Biochemist: The target is the DUF309 domain-containing protein from Megalodesulfovibrio gigas: MLLQAVAAFNARAYWDCHYLLEPLWLADRNPTRDFFKGLIQVAGGLYHVDRNNRAGAVSLLHKGPAYLRPFAPQCQGLDVAACRIQAAAVLEFVQAVPPALPLPALPDTLRPRL

The starting antibody Fv, numbered sequentially along each chain, is: VH: QVQLVQSGAEVKKPGSSVKVSCKASGGTGDYDLISWVRQAPGQGLEWMGWINQLLDITNYAQKFQGRVIITADESSNTAYMELNSLKSEDTAVYYCAKQRRLFDLGGVSPMRFVLPIWGQGTMVTVSS VL: DIVLTQTPLSLPVSLGDQASISCRSSQSLVSSNGNTYLHWYLQKPGQSPKLLIYKVSNRASGVPDRFSGSGSGTDFTLKISRVEAEDLGVYFCSQTLNKSTETFGAGTKLELK

Co-folded model of the target and the binder:
Amino acid sequence: MLLQAVAAFNARAYWDCHYLLEPLWLADRNPTRDFFKGLIQVAGGLYHVDRNNRAGAVSLLHKGPAYLRPFAPQCQGLDVAACRIQAAAVLEFVQAVPPALPLPALPDTLRPRL
Amino acid sequence: QVQLVQSGAEVKKPGSSVKVSCKASGGTGDYDLISWVRQAPGQGLEWMGWINQLLDITNYAQKFQGRVIITADESSNTAYMELNSLKSEDTAVYYCAKQRRLFDLGGVSPMRFVLPIWGQGTMVTVSS
Amino acid sequence: DIVLTQTPLSLPVSLGDQASISCRSSQSLVSSNGNTYLHWYLQKPGQSPKLLIYKVSNRASGVPDRFSGSGSGTDFTLKISRVEAEDLGVYFCSQTLNKSTETFGAGTKLELK
């Protein structure tokens, strides 16, 4: 499930990524529950970028990395510190686009990888 | 044991708006998925929409698109349903209900769900 | 739009009777993965609805085994093997197949004759 979700994320299939992570999040009763929530929200933020939903993108790219912070630098084999830095870069990109304009395609150099 | 407690009954004039609250309590505070369903007196159930706080998205039934606004406040574990431009046919009991996701094998959208936990209902009466 | 048609709209019974309620869908409720998204709720007088059965035949927690669901594709049945007083109320079928939405049938009132 986690490896499949990482593969979906790296393939830019962010809706599928969240769908694969949600059962893990719902089943986890430990502090690591927020690790899954943070990953879901980073993927959800990128989903919103690709669908020109500025408000959703800003919200989730802010919230998701905040949930991930306690799990930096690394958790369950994932580089959480890099994920947070990459998500912050995407958030900056989105916020630099004037609100009256649609969001352009996210440059490949800014696409996060897990 | 999650419980959903709704705001009290309201009497409204045609053309006005109503905002019903739904507070979740008694659980882990990890439920972000709330549906709203209404029932006119002596009538059946009518799904209005849901909010997914996890993903910051809403989905509305076509009938209510443009009149309903579903929101949530994560800090208070409270969801809200606002219905605008009220008419007499909007007289109904309004329920909030907590979703349980139903997952297909293979990670396929759309989101599918059931409603295992319901609030007590809020009567909204629209009359002159 | 998926329309659910319930029959009968009213079902008078005596306690101890077997009862059968039908729900027909305007289109198949089977997903591409073979799951079927037809559910049943009971609303007792003066109460909120309660989930009885999900995905055709799965009983929700705490639901007695005298309740059973069956059907396929577009035609579904809820059966109560021996009606008890606590079973009286309105039964709704619902579906959650498409567009992340839900629709309900009009309901079947199970009442004493």
């Amino acid at each position: 499930m986690l490896l499949q979700a990482v593969a979906a994320f790296n393939a830019r299939a962010y809706w599928d990524c969240h769908y694969l992570l949600e059962p893990l999040w719902l089943a986890d009763r430990n502090p690591t529950r927020d690790f899954f929530k943070g990953l879901i929200q980073v993927a959800g933020g990128l989903y919103h970028v690709d669908r020109n939903n500025r408000a959703g993108a800003v919200s989730l790219l802010h919230k998701g990395p905040a949930y991930l912070r306690p799990f930096a630098p690394q958790c369950q084999g994932l580089d959480v510190a890099a994920c947070r830095i990459q998500a912050a870069a995407v958030l900056e990109f989105v916020q630099a686009v004037p609100p009256a304009l649609p969001l352009p395609a996210l440059p490949d150099t800014l696409r996060p990888r897990l | 044991q999650v419980q959903l407690v709704q705001s009290g009954a309201e009497v409204k004039k045609p053309g006005s708006s109503v905002k019903v609250s739904c507070k979740a309590s008694g659980g882990t505070g990890d439920y972000d998925l709330i549906s709203w369903v209404r029932q006119a007196p002596g009538q059946g159930l009518e799904w209005m929409g849901w909010i997914n706080q996890l993903l910051d998205i809403t989905n509305y039934a076509q009938k209510f698109q443009g009149r309903v606004i579903i929101t949530a406040d994560e800090s208070s574990n409270t969801a809200y349903m606002e219905l605008n431009s009220l008419k007499s046919e909007d007289t109904a009991v309004y329920y909030c209900a907590k979703q349980r996701r139903l997952f297909d094998l293979g990670g396929v959208s759309p989101m599918r769900f059931v409603l295992p936990i319901w609030g007590q209902g809020t009567m909204v009466t629209v009359s002159s | 739009d998926i329309v659910l048609t319930q029959t009968p709209l009213s079902l008078p019974v005596s306690l101890g009777d077997q009862a059968s309620i039908s729900c027909r869908s305007s289109q198949s409720l089977v997903s591409s993965n073979g799951n079927t998204y037809l559910h049943w709720y009971l609303q007792k007088p003066g109460q909120s609805p309660k989930l009885l059965i999900y995905k055709v035949s799965n009983r929700a927690s705490g639901v007695p085994d005298r309740f059973s669901g069956s059907g396929s594709g577009t035609d579904f049945t809820l059966k109560i093997s021996r009606v008890e007083a606590e079973d009286l109320g309105v039964y709704f079928c619902s579906q959650t197949l498409n567009k992340s939405t839900e629709t309900f049938g009009a309901g079947t009132k199970l009442e004493l004759k």

Structural biologist: All the structures and binding outcomes we discuss are computed, and none is a measurement.

Biochemist: Take heavy-chain D32N, written D32->N, with I57->M. D32 grazes target W25 and K37, and I57 rests on target W15. Does this design make a weaker binder?

Structural biologist: It is predicted to be much stronger, in fact, and both mutations carry forward. N32 settles against target W25, M57 reaches target H48 as well as W15, and heavy-chain V108 gains target D16 and Y19. Methionine's flexible reach may help, though either mutation could be responsible.

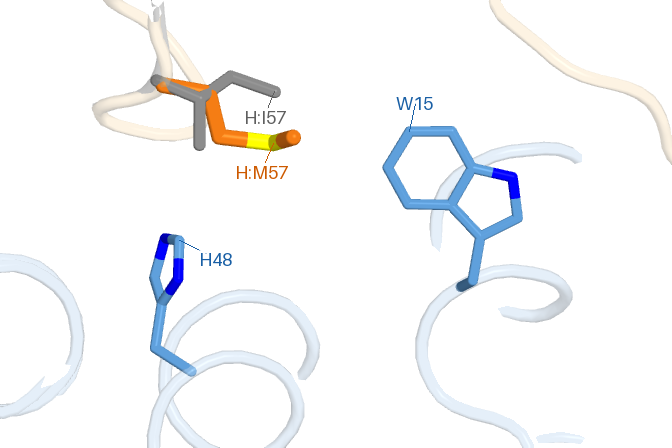
Heavy-chain I57->M beside target W15 and H48, with the old side chain gray, the new one orange and target residues blue. The close-ups each come from a single predicted structure, whose polar contacts are dashed; a bond that most other predictions lack is treated as absent in the text.

Biochemist: Next is heavy-chain L54->F + F103->K. L54 touches target E22, W25, K37 and I40, with a backbone hydrogen bond to Q41. F103 covers target Y19, E22 and P23. Weaker or stronger?

Structural biologist: Much weaker, the predictions suggest. The pose shifts, F54 retains only target W25 and K37, and K103 finds no stable contact. Lysine probably cannot replace a ring lying across tyrosine and proline.

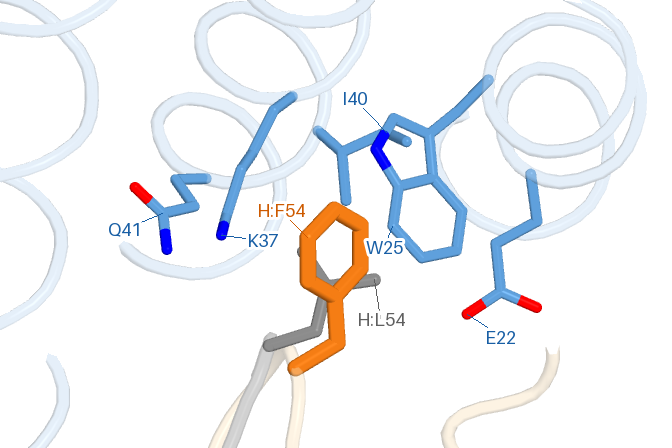
Heavy-chain L54->F with target E22, W25, K37, I40 and Q41.

Biochemist: In heavy-chain Q53->E + Q99->V, Q53 only brushes target Q41, and Q99 has no lasting target contact. Improvement or regression?

Structural biologist: A predicted improvement, so both stay. E53 still only brushes target Q41, V99 stays clear, and heavy-chain F103 loses target L26. The contacts don't explain the gain.

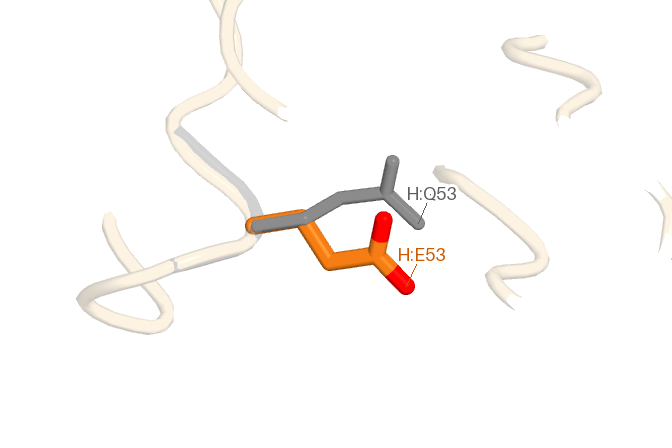
Heavy-chain Q53->E, with no target residue near enough to draw.

Biochemist: Now heavy-chain T28->F + R101->Q + F103->M. T28 skims target R29, R101 hydrogen-bonds to target H18 and forms a salt bridge with E22, and F103 covers target Y19, E22 and P23. Does this help or hurt?

Structural biologist: It hurts predicted binding badly. The pose moves, leaving Q101 against target Y19 and M103 against target D16 and Y19, while F28 remains peripheral. Losing both the charge pair and the aromatic cover around target E22 is a plausible cause.

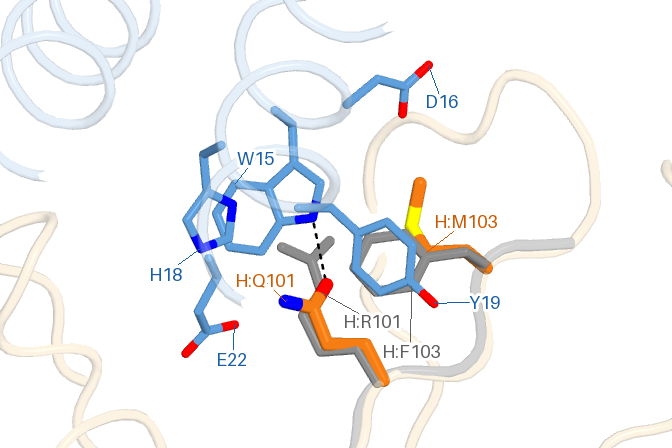
Heavy-chain R101->Q + F103->M, the old binder overlaid on the new pose, with target W15, D16, H18, Y19 and E22.

Biochemist: Consider heavy-chain T28->P + D30->N + R101->Q. T28 skims target R29, D30 meets target W25 and pairs with R33, and R101 holds target H18 and E22. The consequence, in brief?

Structural biologist: A steep predicted decline. P28 leans on target R29 and Q101 hydrogen-bonds to target E22, but N30 hardly engages. Neutral amides cannot form the salt bridges they replace, which likely matters.

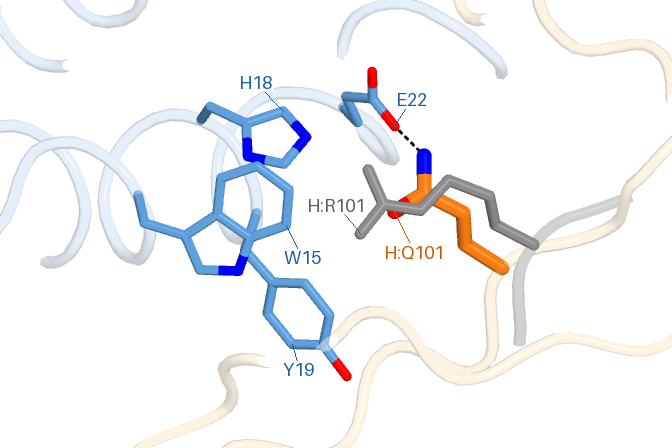
Heavy-chain R101->Q with target W15, H18, Y19 and E22.

Biochemist: Is heavy-chain T28->I + D30->N, again at the residues facing target R29 and R33, an improvement over the best design so far?

Structural biologist: No, it's a predicted step backward. I28 contacts target R29, and N30 makes only a hydrogen bond to target R33. Heavy-chain E53 and D56 gain salt bridges to target K63, apparently without compensating. The drop is milder than the previous one, perhaps because heavy-chain R101 remains.

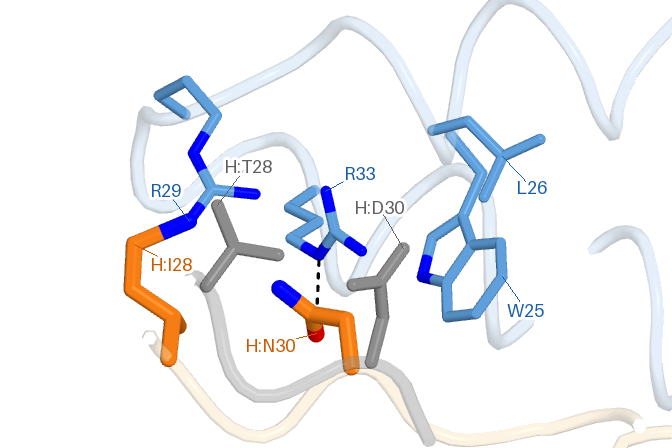
Heavy-chain T28->I + D30->N with target W25, L26, R29 and R33.

Biochemist: In heavy-chain M57->W + V108->F, M57 touches target W15 and H48. V108 touches target W15, D16 and Y19, with a backbone hydrogen bond to W15. Would binding weaken?

Structural biologist: Yes, greatly, in the predictions. W57 adds target H18, Y47 and a hydrogen bond to H48, and F108 reaches target L20. But heavy-chain L54, L55 and D56 lose target E22, W15 and L60 respectively, so the larger rings may be displacing their neighbours.

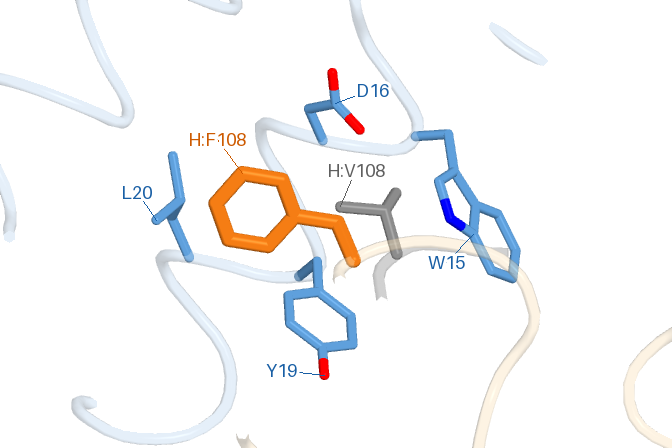
Heavy-chain V108->F with target W15, D16, Y19 and L20.

Biochemist: What about heavy-chain L54->M + L55->M? L54 sits among target E22, W25, K37 and I40, and L55 against target W15 and H18. Stronger or weaker?

Structural biologist: Far weaker, as modelled. Their backbone hydrogen bonds to target Q41 and H48 survive, but M54 loses target E22, and M55 trades target W15 for G44. Leucine's branched shape seems to matter, beyond its hydrophobicity.

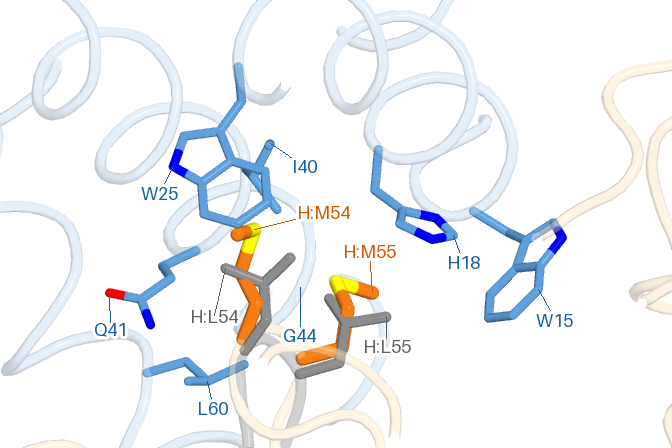
Heavy-chain L54->M + L55->M with target W15, H18, W25, I40, Q41, G44 and L60.

Biochemist: With heavy-chain N32->S + S109->A, N32 rests on target W25 and S109 grazes target W15. An advance or a regression?

Structural biologist: Neither; predicted binding is on par, and the best design so far stands. S32 loosens from target W25, while A109 gains a backbone hydrogen bond to target W15. These changes may be minor or may cancel.

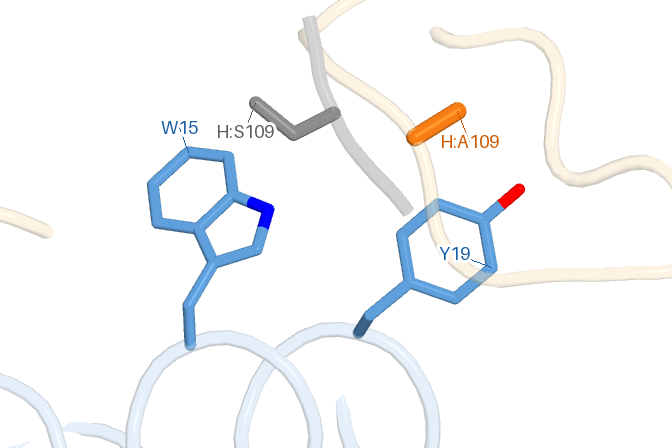
Heavy-chain S109->A with target W15 and Y19.

Biochemist: Next, heavy-chain F103->W + G107->A. F103 lies over target Y19, E22 and P23, and G107's backbone hydrogen-bonds to that tyrosine. Help or harm?

Structural biologist: Considerable harm is predicted. W103 keeps the same partners, but A107 loses the hydrogen bond, and heavy-chain M57 leaves target H48. The loop may need glycine's flexibility, or tryptophan may be too bulky.

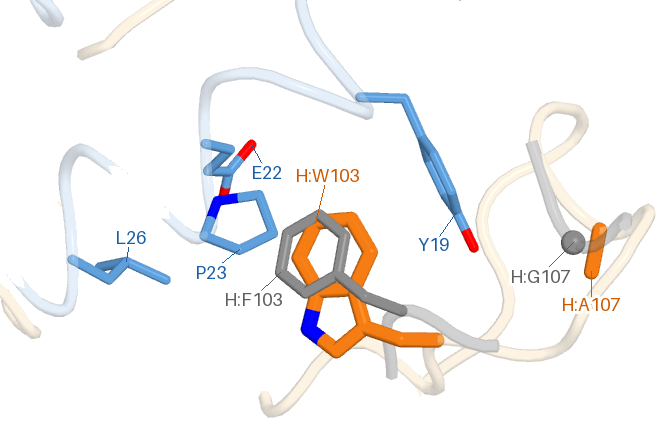
Heavy-chain F103->W + G107->A with target Y19, E22, P23 and L26.

Biochemist: Then heavy-chain E53->D + D56->H + S109->H. E53 brushes target Q41, D56 touches target L60, and S109 grazes target W15. In a word?

Structural biologist: Improvement, as computed, and all three carry forward. D53 has no stable target contact, but H56 spreads over target G56, S59 and L60. H109 lies against target Y19 and hydrogen-bonds to target D16 and, through a backbone contact, W15. Histidine offers both a flat ring and polar nitrogens, which probably suits these partly polar surfaces.

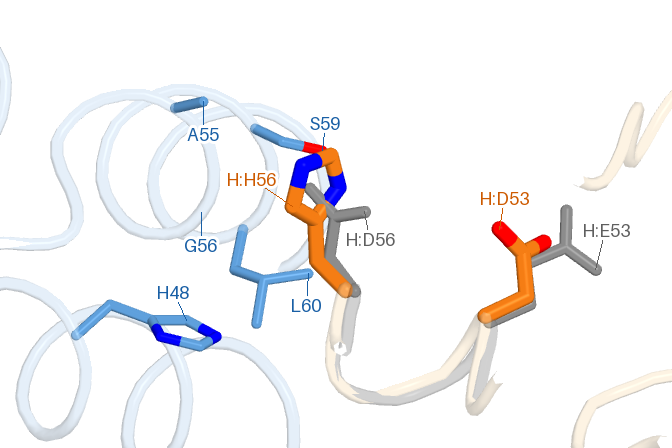
Heavy-chain E53->D + D56->H with target H48, A55, G56, S59 and L60.

Biochemist: Does heavy-chain D30->Y + M57->H improve on that? D30 meets target W25 and pairs with R33, while M57 now touches target W15, Y47 and H48.

Structural biologist: No, it's a large predicted setback. Y30 loses the salt bridge, H57 keeps only target W15, and heavy-chain H109 loses its hydrogen bonds. The missing charge and the reduced packing could both contribute.

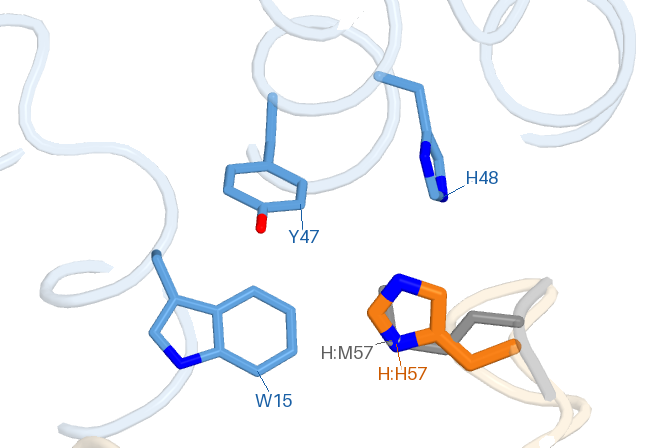
Heavy-chain M57->H with target W15, Y47 and H48.

Biochemist: Consider heavy-chain Y31->F + H56->D + H109->S. Y31 has no lasting target contact, H56 covers target G56, S59 and L60, and H109 holds target W15, D16 and Y19. Is this a weaker binder?

Structural biologist: Yes, it is predicted to be weaker. F31 stays clear, D56 keeps target L60 and hydrogen-bonds to S59 but loses G56, and S109 merely grazes target W15. Since heavy-chain D53 remains, this suggests that one or both histidines drove the earlier gain.

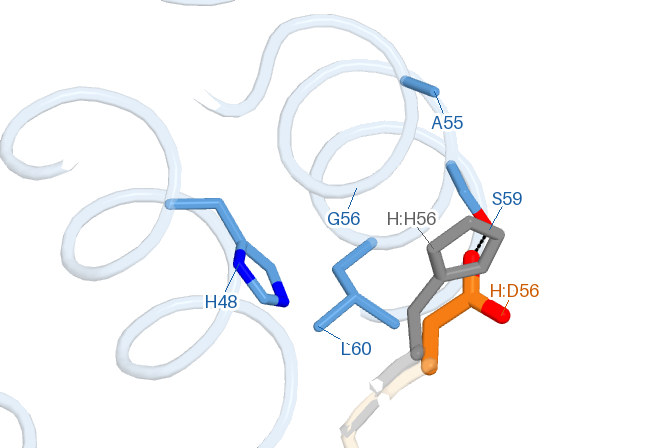
Heavy-chain H56->D with target H48, A55, G56, S59 and L60.

Biochemist: In heavy-chain M57->Y + F103->W, M57 touches target W15, Y47 and H48, and F103 spans target Y19, E22, P23 and L26. A weaker or stronger partner?

Structural biologist: Much weaker, by prediction. Y57 only skims target H48, W103 loses target P23 and L26, and heavy-chain M111 leaves target W15. Every ring tried at heavy-chain 57 comes with a large drop, so a flexible chain may fit better, though each had a companion mutation.

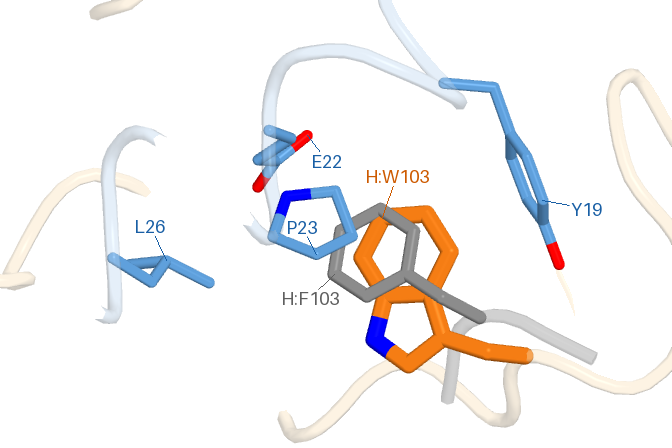
Heavy-chain F103->W with target Y19, E22, P23 and L26.

Biochemist: Now heavy-chain L54->I + R101->T. L54 contacts target W25, K37, I40 and Q41, and R101 holds target H18 and E22. Improvement or regression?

Structural biologist: A large predicted regression. I54 keeps those neighbours but loses the backbone hydrogen bond to target Q41, and heavy-chain H56 lets go of target G56 and S59. T101 touches only target Y19. Isoleucine's branching near the backbone may disturb the loop, and threonine lacks arginine's reach and charge.

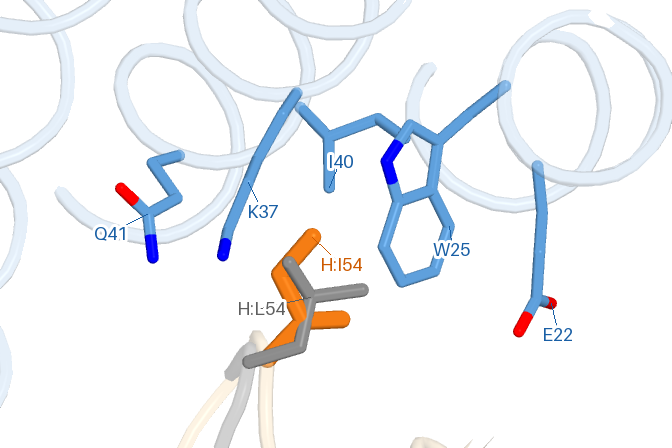
Heavy-chain L54->I with target E22, W25, K37, I40 and Q41.

Biochemist: And heavy-chain L54->F + R101->L, starting from those same contacts: does it help or hurt?

Structural biologist: It hurts predicted binding severely. F54 preserves leucine's contacts, including the hydrogen bond, while L101 abandons target H18 and E22 for Y19. That points toward the missing arginine, although heavy-chain L55 also loses target W15, so the phenylalanine may share the cost.

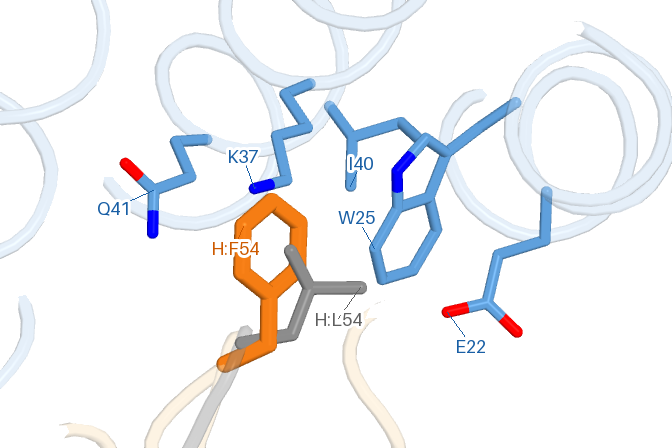
Heavy-chain L54->F with target E22, W25, K37, I40 and Q41.

Biochemist: Which design is best overall?

Structural biologist: The one carrying heavy-chain D32->N + Q53->D + D56->H + I57->M + Q99->V + S109->H. It is predicted to bind far better than the start, with a confidently modelled interface: VH: QVQLVQSGAEVKKPGSSVKVSCKASGGTGDYNLISWVRQAPGQGLEWMGWINDLLHMTNYAQKFQGRVIITADESSNTAYMELNSLKSEDTAVYYCAKVRRLFDLGGVHPMRFVLPIWGQGTMVTVSS VL: DIVLTQTPLSLPVSLGDQASISCRSSQSLVSSNGNTYLHWYLQKPGQSPKLLIYKVSNRASGVPDRFSGSGSGTDFTLKISRVEAEDLGVYFCSQTLNKSTETFGAGTKLELK

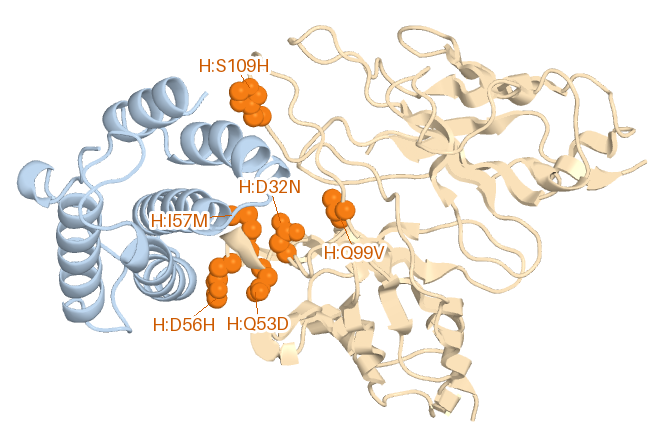
The whole final complex, with the target pale blue, the binder pale orange and side chains that differ from the start as orange spheres.

Biochemist: So what does this target want from a binder?

Structural biologist: The predictions favor an interface carried by heavy-chain residues, with no steady light-chain contact. In CDR-H2, they favor leucines at 54 and 55, against target W25 and I40 and target W15 and H18 respectively. Histidine at 56 suits target G56, S59 and L60, and methionine at 57 suits target W15, Y47 and H48. In CDR-H3, they favor phenylalanine at 103 over target Y19 and P23, histidine at 109 beside target W15 and D16, and backbone hydrogen bonds to target Y19.

Complementary charges complete the site: heavy-chain R101 with target E22, heavy-chain D30 with target R33, and framework E74 with target K37 and K63. The predictions disfavor neutralizing heavy-chain 30 or 101, replacing the leucines or F103, and putting rings at 57, even when contacts multiply. Because mutations always come in groups here, each single-position preference remains an inference.